# Reading a nanobody interface, side chain by side chain

The starting design is a 122-residue nanobody set against the helices and neighbouring loops of a PII-like signaling protein from an unclassified Parabacteroides.

Target sequence: MRTIRIYFEYGTKAGGLTRWQRAWNNRLANRLMKRCKEAGLQQVIFFNVEAGYLNGQAIQWGISEIPSPRKPQCLEITDTADNISTFLKTAKQLLENTRIIAVEKQEIIELSNL

Starting nanobody: QVQLQESGGGLVQAGGSLRLSCAVSGSTSNIYRMDWYRQAPGKQRELVASLTSIGRTKYADSVKGRFTITRDNAKNTVYLQMNSLKPEDTAVYYCHAIYFDDDDDDDRYHYWGQGTQVTVSS

Numbering runs sequentially along each chain, without an antibody scheme. In CDR1, binder Y32 rests against target R35, F87 and T90, while binder R33 pairs with target E38. CDR2 sits around target A39 and G40, and the aspartate-rich CDR3 runs past target R31, K34 and R35.

All structures and changes in binding here come from computation, not experiment. Each variant is built on and compared with the reference, the best design so far, and every substitution is in the binder.

## 1. I54V and D103N

Q: In CDR2, I54 lies against target A39, G40, L41, N83, T86 and F87. In CDR3, D103 only grazes target G15, G16, R31 and Q93. Is predicted binding worse or better with I54V and D103N?

A: Better, and this becomes the reference. V54 keeps target A39, G40 and N83 and forms a backbone-to-backbone hydrogen bond with A39, while N103 hydrogen-bonds to target Q93. The smaller valine may let CDR2 settle closer, though either substitution could account for the gain.

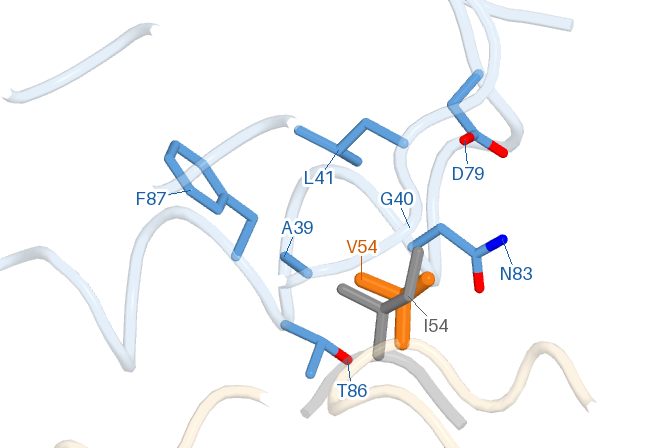
I54V, with the old side chain gray, the new one orange, and target residues including A39, G40 and N83 blue. The close-ups each come from a single predicted structure, whose polar contacts are dashed; the description keeps to bonds found in a majority of the models.

## 2. D104V and R108K

Q: In CDR3, D104 brushes target G15, L17 and R31, and R108 lies against target E38 in a salt bridge. With D104V and R108K, does predicted binding drop?

A: No, it climbs, and both substitutions join the reference. The V104 backbone hydrogen-bonds to target R31, K108 keeps the bridge to E38, and binder D107 gains one to target R35. Shedding a little-used charge may help this acidic loop settle.

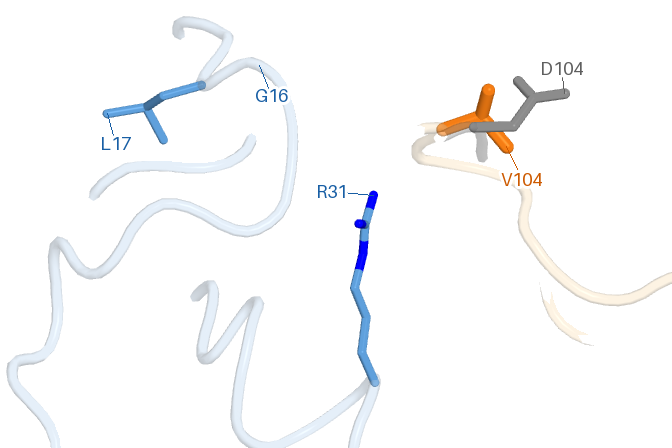
D104V beside target G16, L17 and R31.

## 3. D105Y

Q: D105 in CDR3 has no lasting contact with the target in this reference. Does D105Y make the nanobody a weaker binder in the model?

A: No, predicted binding is about the same, and the reference stands. Y105 meets target L17, Q21 and N26, with a backbone hydrogen bond to N26. Extra contact evidently need not bring a gain.

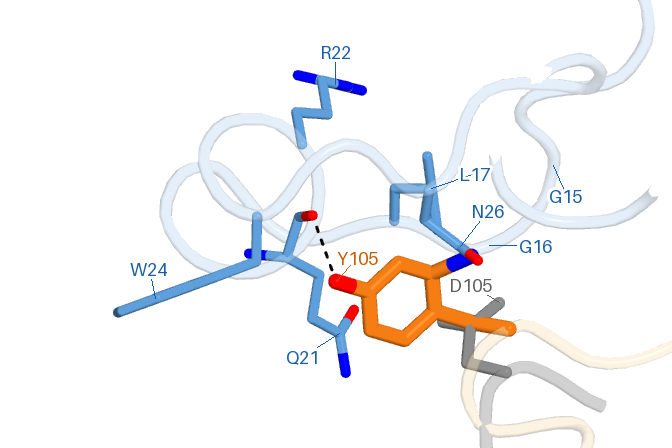
D105Y near target L17, Q21 and N26.

## 4. Y32Q

Q: The ring of binder Y32 lies between target helices, touching R35, E38, A39, F87 and T90. Is Y32Q expected to keep, gain or lose binding?

A: It is likely to lose a great deal. Q32 still reaches target R35, E38 and A39 and hydrogen-bonds to T90, but contact with F87 goes, as does the backbone bond from binder V54 to target A39. A flexible amide probably cannot fill this space as a broad ring does.

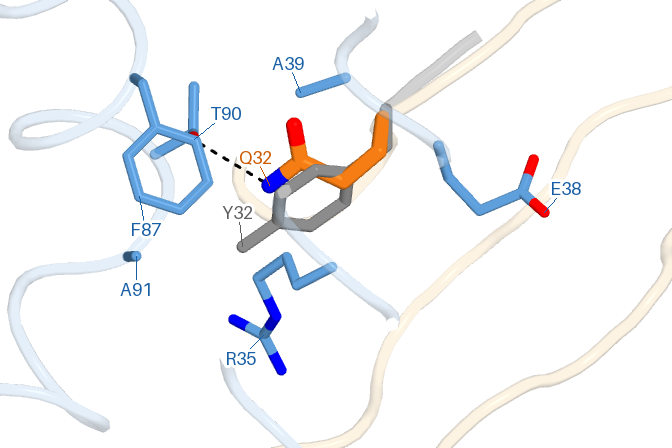
Y32Q among target R35, E38, A39, F87 and T90.

## 5. F100W and V104Y

Q: In CDR3, F100 rests on target K34, R35 and E38, and V104 bonds through its backbone to target R31. True or false: F100W with V104Y would boost predicted affinity?

A: False; it falls sharply. W100 loses target E38, Y104 only skims R31, and binder D107 gives up its salt bridges to target K34 and R35, although binder D106 picks up K34. The added bulk may displace the loop, but neither substitution can be singled out.

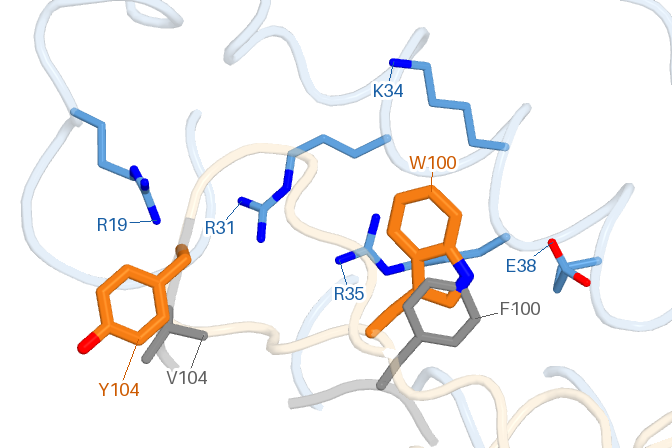
F100W and V104Y with target R31, K34, R35 and E38.

## 6. T52H

Q: T52 in CDR2 touches target A39 and G40 and hydrogen-bonds to the A39 backbone. Is modelled binding worse or better with T52H?

A: Neither; it hardly moves, so T52 stays. H52 touches the same residues and bonds to the backbone of target E38 instead. One hydrogen bond seems to stand in for the other.

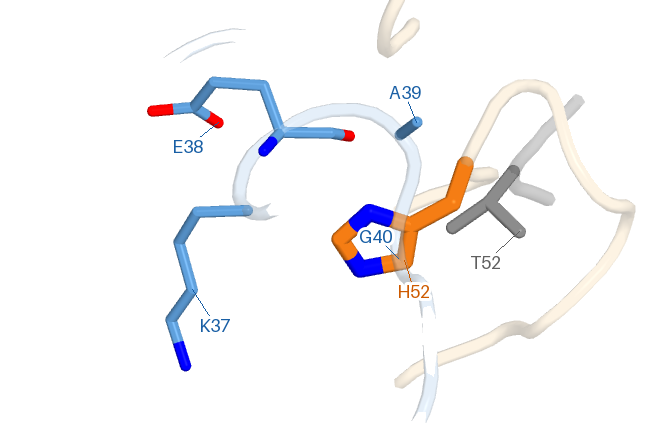
T52H next to target E38, A39 and G40.

## 7. D101E and D102E

Q: In CDR3, the D101 backbone hydrogen-bonds to target R35, while D102 forms a salt bridge with R35 and touches target Q93 and L94. Judge D101E with D102E: does predicted binding drop?

A: No, it holds roughly steady, and the reference is unchanged. E101 now only grazes target R35, and binder N103 loses its bond to target Q93. E102 retains the R35 bridge and Q93 contact, which may cushion those losses.

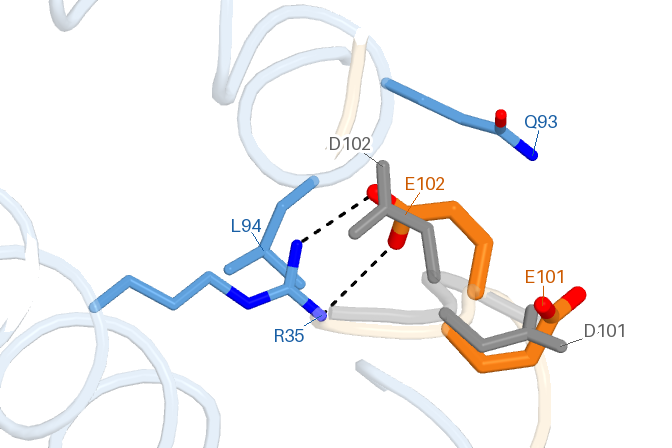
D101E and D102E with target R35, Q93 and L94.

## 8. T52S and K108R

Q: Binder T52 bonds to the backbone of target A39, and binder K108 pairs with target E38. Are T52S and K108R predicted to make a weaker binder?

A: No, computed binding is essentially unchanged, and neither is adopted. S52 keeps the hydrogen bond while losing touch with target G40, and R108 keeps the salt bridge. Preserving the hydroxyl and the positive charge appears sufficient.

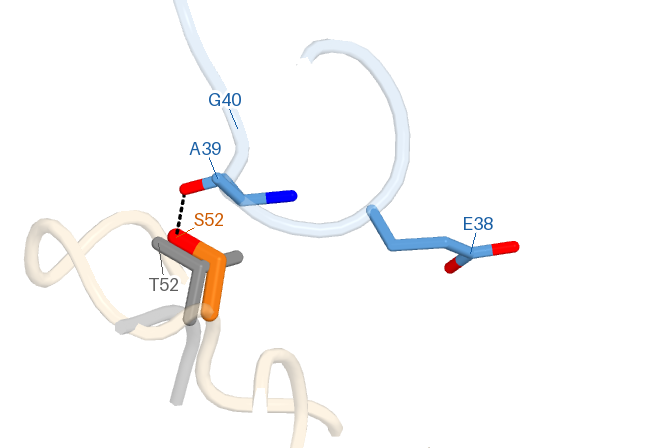
T52S beside target E38, A39 and G40.

## 9. V54S

Q: Binder V54 nestles against target A39, G40 and N83, its backbone bonded to that of A39. Should we expect V54S to keep, gain or lose binding?

A: Expect a heavy loss. The model can no longer place the nanobody reliably. Serine could in principle make the same backbone bond, so the missing branched, nonpolar side chain is the likely cause.

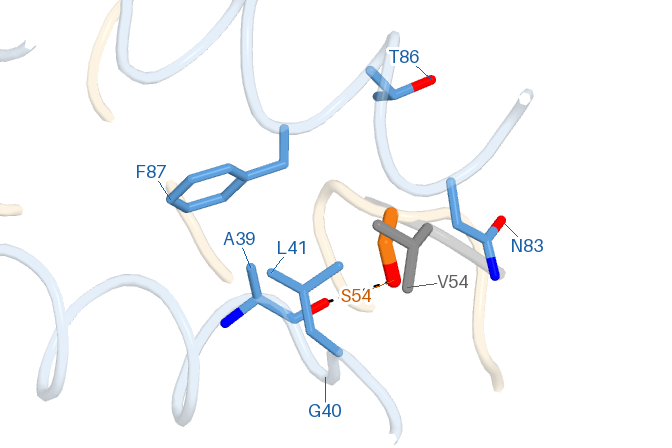
V54S with target A39, G40, L41 and N83.

## 10. V54E and F100V

Q: Binder V54 covers target A39 and G40, and binder F100 lies along target K34, R35 and E38. True or false: V54E with F100V would raise computed affinity?

A: False; it drops steeply, and no dependable binding arrangement emerges. A charge in the snug site at 54 could be costly, and so could removing the ring at 100. This variant cannot separate them.

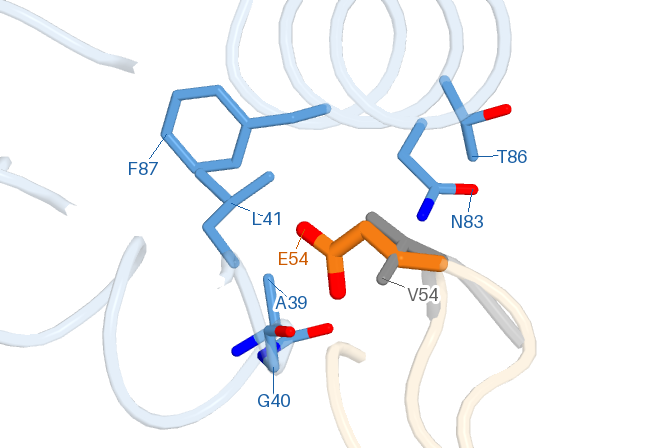
V54E laid onto the reference pose, near target A39, G40 and N83.

## 11. D102Q and D105Y

Q: Binder D102 pairs with target R35 and touches Q93 and L94, while binder D105 makes no steady contact. Is predicted binding worse or better with D102Q and D105Y?

A: Worse. Q102 hydrogen-bonds to the backbone of target L94 and, through its own backbone, to R31, but cannot form the salt bridge. Y105 touches target N26, and binder V104 loses its bond to target R31. Since D105Y alone changed little, suspicion falls on the lost charge at 102.

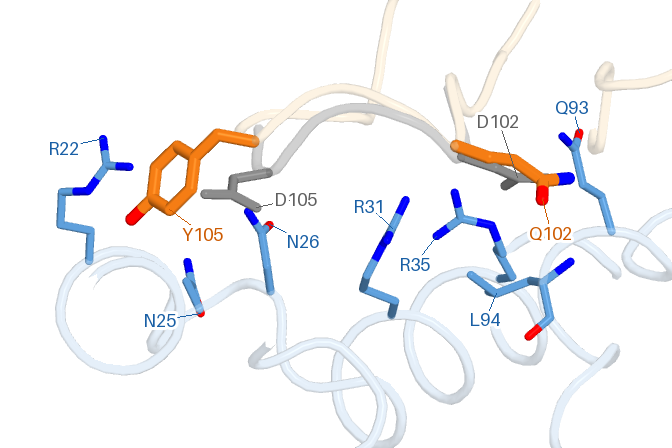
D102Q and D105Y with target N26, R31, R35, Q93 and L94.

## 12. T52F and R56I

Q: In CDR2, T52 bonds to the backbone of target A39. R56 bonds to that of target G40 and forms a salt bridge with D79 on a target strand. With T52F and R56I, does modelled binding drop?

A: Yes, a long way, and the nanobody's position becomes uncertain. Neither new side chain can donate a hydrogen bond or pair with an acid, which plausibly leaves CDR2 without its polar anchors.

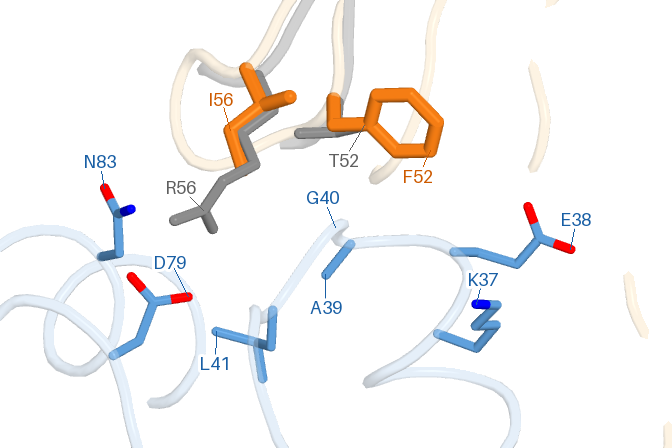
T52F and R56I overlaid on the reference pose, with target A39, G40 and D79.

## 13. S53R and R56L

Q: S53 in CDR2 lightly touches target A39 and T86, while binder R56 holds target G40 and D79. Do S53R and R56L give a weaker binder in the prediction?

A: Yes, far weaker, with no trustworthy placement. Leucine cannot make the polar contacts of R56, and an arginine at 53 apparently does not replace them. It may also crowd the interface itself.

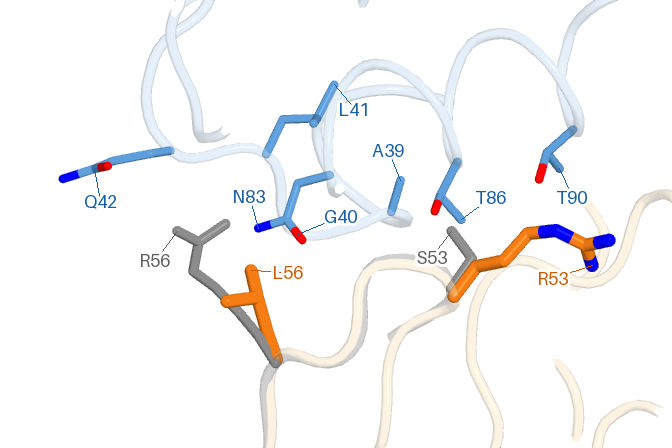
S53R and R56L overlaid on the reference pose, with target A39, G40, Q42 and T86.

## 14. D102E

Q: Binder D102 bridges to target R35 and lies against Q93 and L94. Is D102E alone expected to keep, gain or lose binding?

A: It is likely to lose binding. E102 keeps only target Q93. Binder N103 loses its bond to Q93, and binder D107 its bridges to target K34 and R35, though binder D106 takes up K34. Alongside D101E, the same glutamate kept its R35 bridge and was tolerated, so the fit probably depends on loop geometry as well as charge.

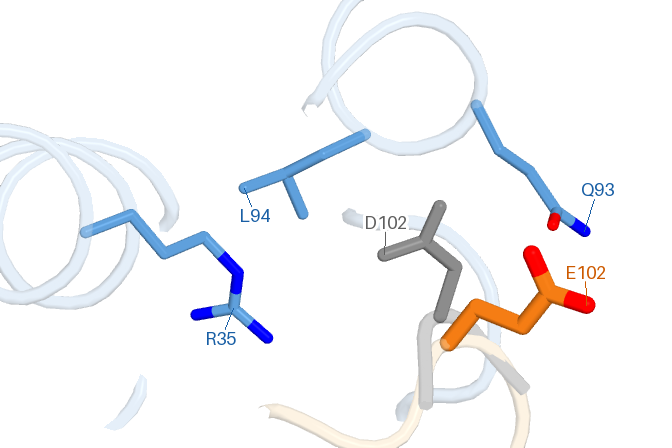
D102E beside target R35, Q93 and L94.

## 15. Y32I and V54I

Q: Binder Y32 spans target R35, E38, A39, F87 and T90, and binder V54 sits on target A39, G40 and N83. True or false: Y32I with V54I would boost predicted affinity?

A: False; it falls greatly, and the model finds no convincing complex. The starting design accommodated I54, so losing the ring at 32 is the likelier cause, though that is not isolated here.

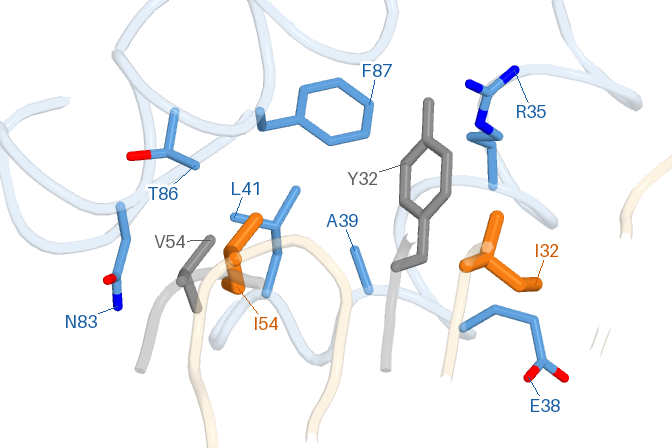
Y32I and V54I among target R35, A39, N83 and F87.

## 16. D105P

Q: Binder D105 still lacks a stable partner on the target. Is computed binding worse or better with D105P?

A: Better, and P105 enters the reference. It rests against target L17 and Q21, and its backbone hydrogen-bonds to R31. Binder D102 and N103 also gain hydrogen bonds to the backbone of target G16. Tyrosine reached L17 and Q21 without benefit, so proline may help chiefly by stiffening CDR3 in a suitable shape.

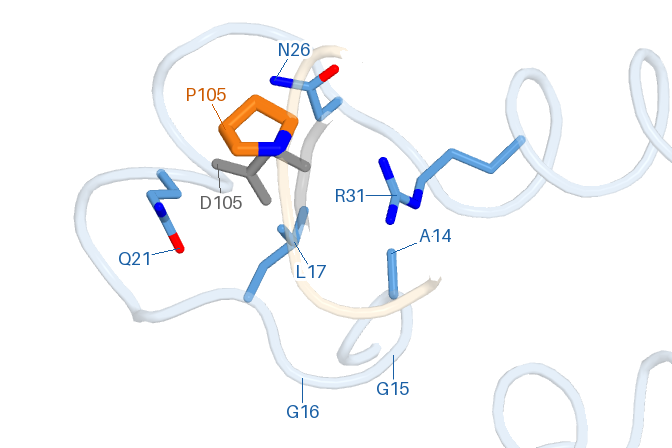
D105P with target G16, L17, Q21 and R31.

## 17. S29G and F100W

Q: S29 in CDR1 just brushes target T90, and binder F100 lies on target K34, R35 and E38. Judge S29G with F100W: does predicted binding drop?

A: Yes, severely, and no reliable pose remains. Both variants containing W100 fare badly, suggesting that the larger ring fits poorly. Each carries another substitution, however, and glycine could loosen CDR1.

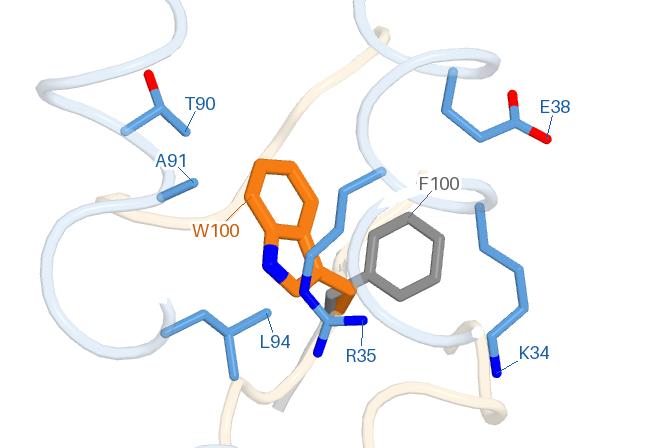
F100W laid onto the reference pose, with target K34, R35 and E38.

## 18. I31T and Y32N

Q: In CDR1, I31 grazes target T90, while Y32 fills the space between target R35 and F87. Are I31T and Y32N predicted to make a weaker binder?

A: Yes, much weaker. Neither new residue holds a steady contact. Binder V54 also loses its backbone bond to target A39, binder I98 leaves target E38, and binder F100 leaves target K34. Together with Y32Q, this suggests that the tyrosine helps seat the other loops.

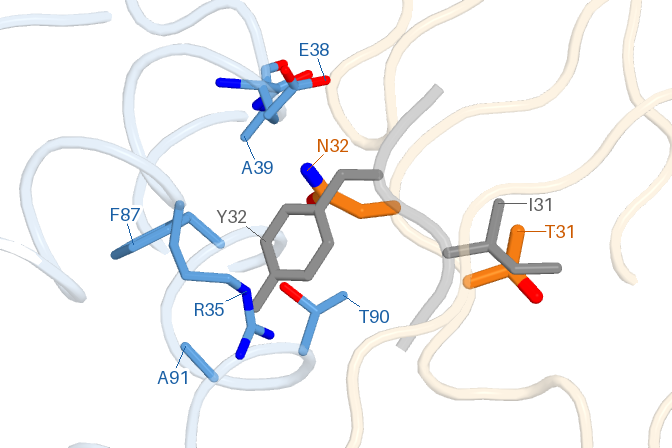
I31T and Y32N near target R35, A39, F87 and T90.

## What this target wants from a binder

The best design is variant 16, carrying I54V, D103N, D104V, D105P and R108K. It is predicted to bind far better than the start, with a confidently modelled interface.

Final nanobody: QVQLQESGGGLVQAGGSLRLSCAVSGSTSNIYRMDWYRQAPGKQRELVASLTSVGRTKYADSVKGRFTITRDNAKNTVYLQMNSLKPEDTAVYYCHAIYFDDNVPDDKYHYWGQGTQVTVSS

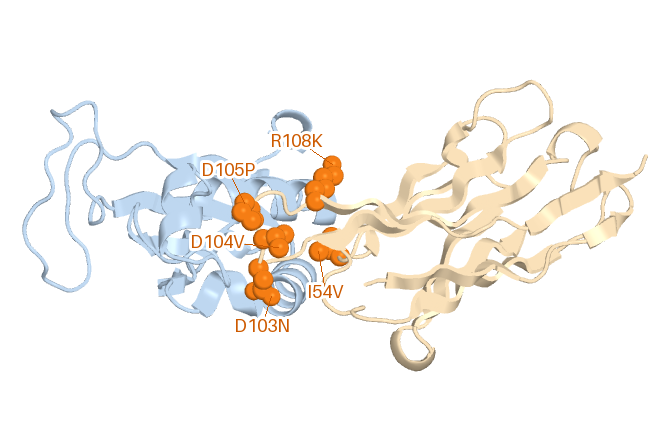
The final complex, with the target pale blue, the binder pale orange and the side chains that differ from the start as orange spheres.

The predictions favor tyrosine at binder position 32, between the target helices bearing R35 and F87, and a compact nonpolar valine at 54, against target A39 and G40. Position 52 accepts threonine, serine or histidine, each able to hydrogen-bond to the target backbone. They also favor keeping F100 along target K34, R35 and E38, and R56 paired with target D79, although those two were changed only alongside other substitutions.

Charge is favored where it has a partner: binder D102 and D107 face the target's basic patch of R31, K34 and R35, while binder R33 and either lysine or arginine at 108 meet target E38. Between those aspartates, the predictions prefer uncharged N103, V104 and P105, with only the proline's benefit shown on its own.

They argue against removing the ring at 32, putting polar or charged side chains at 54, resizing F100, exchanging R56 for a nonpolar residue, and neutralizing D102 or lengthening it alone.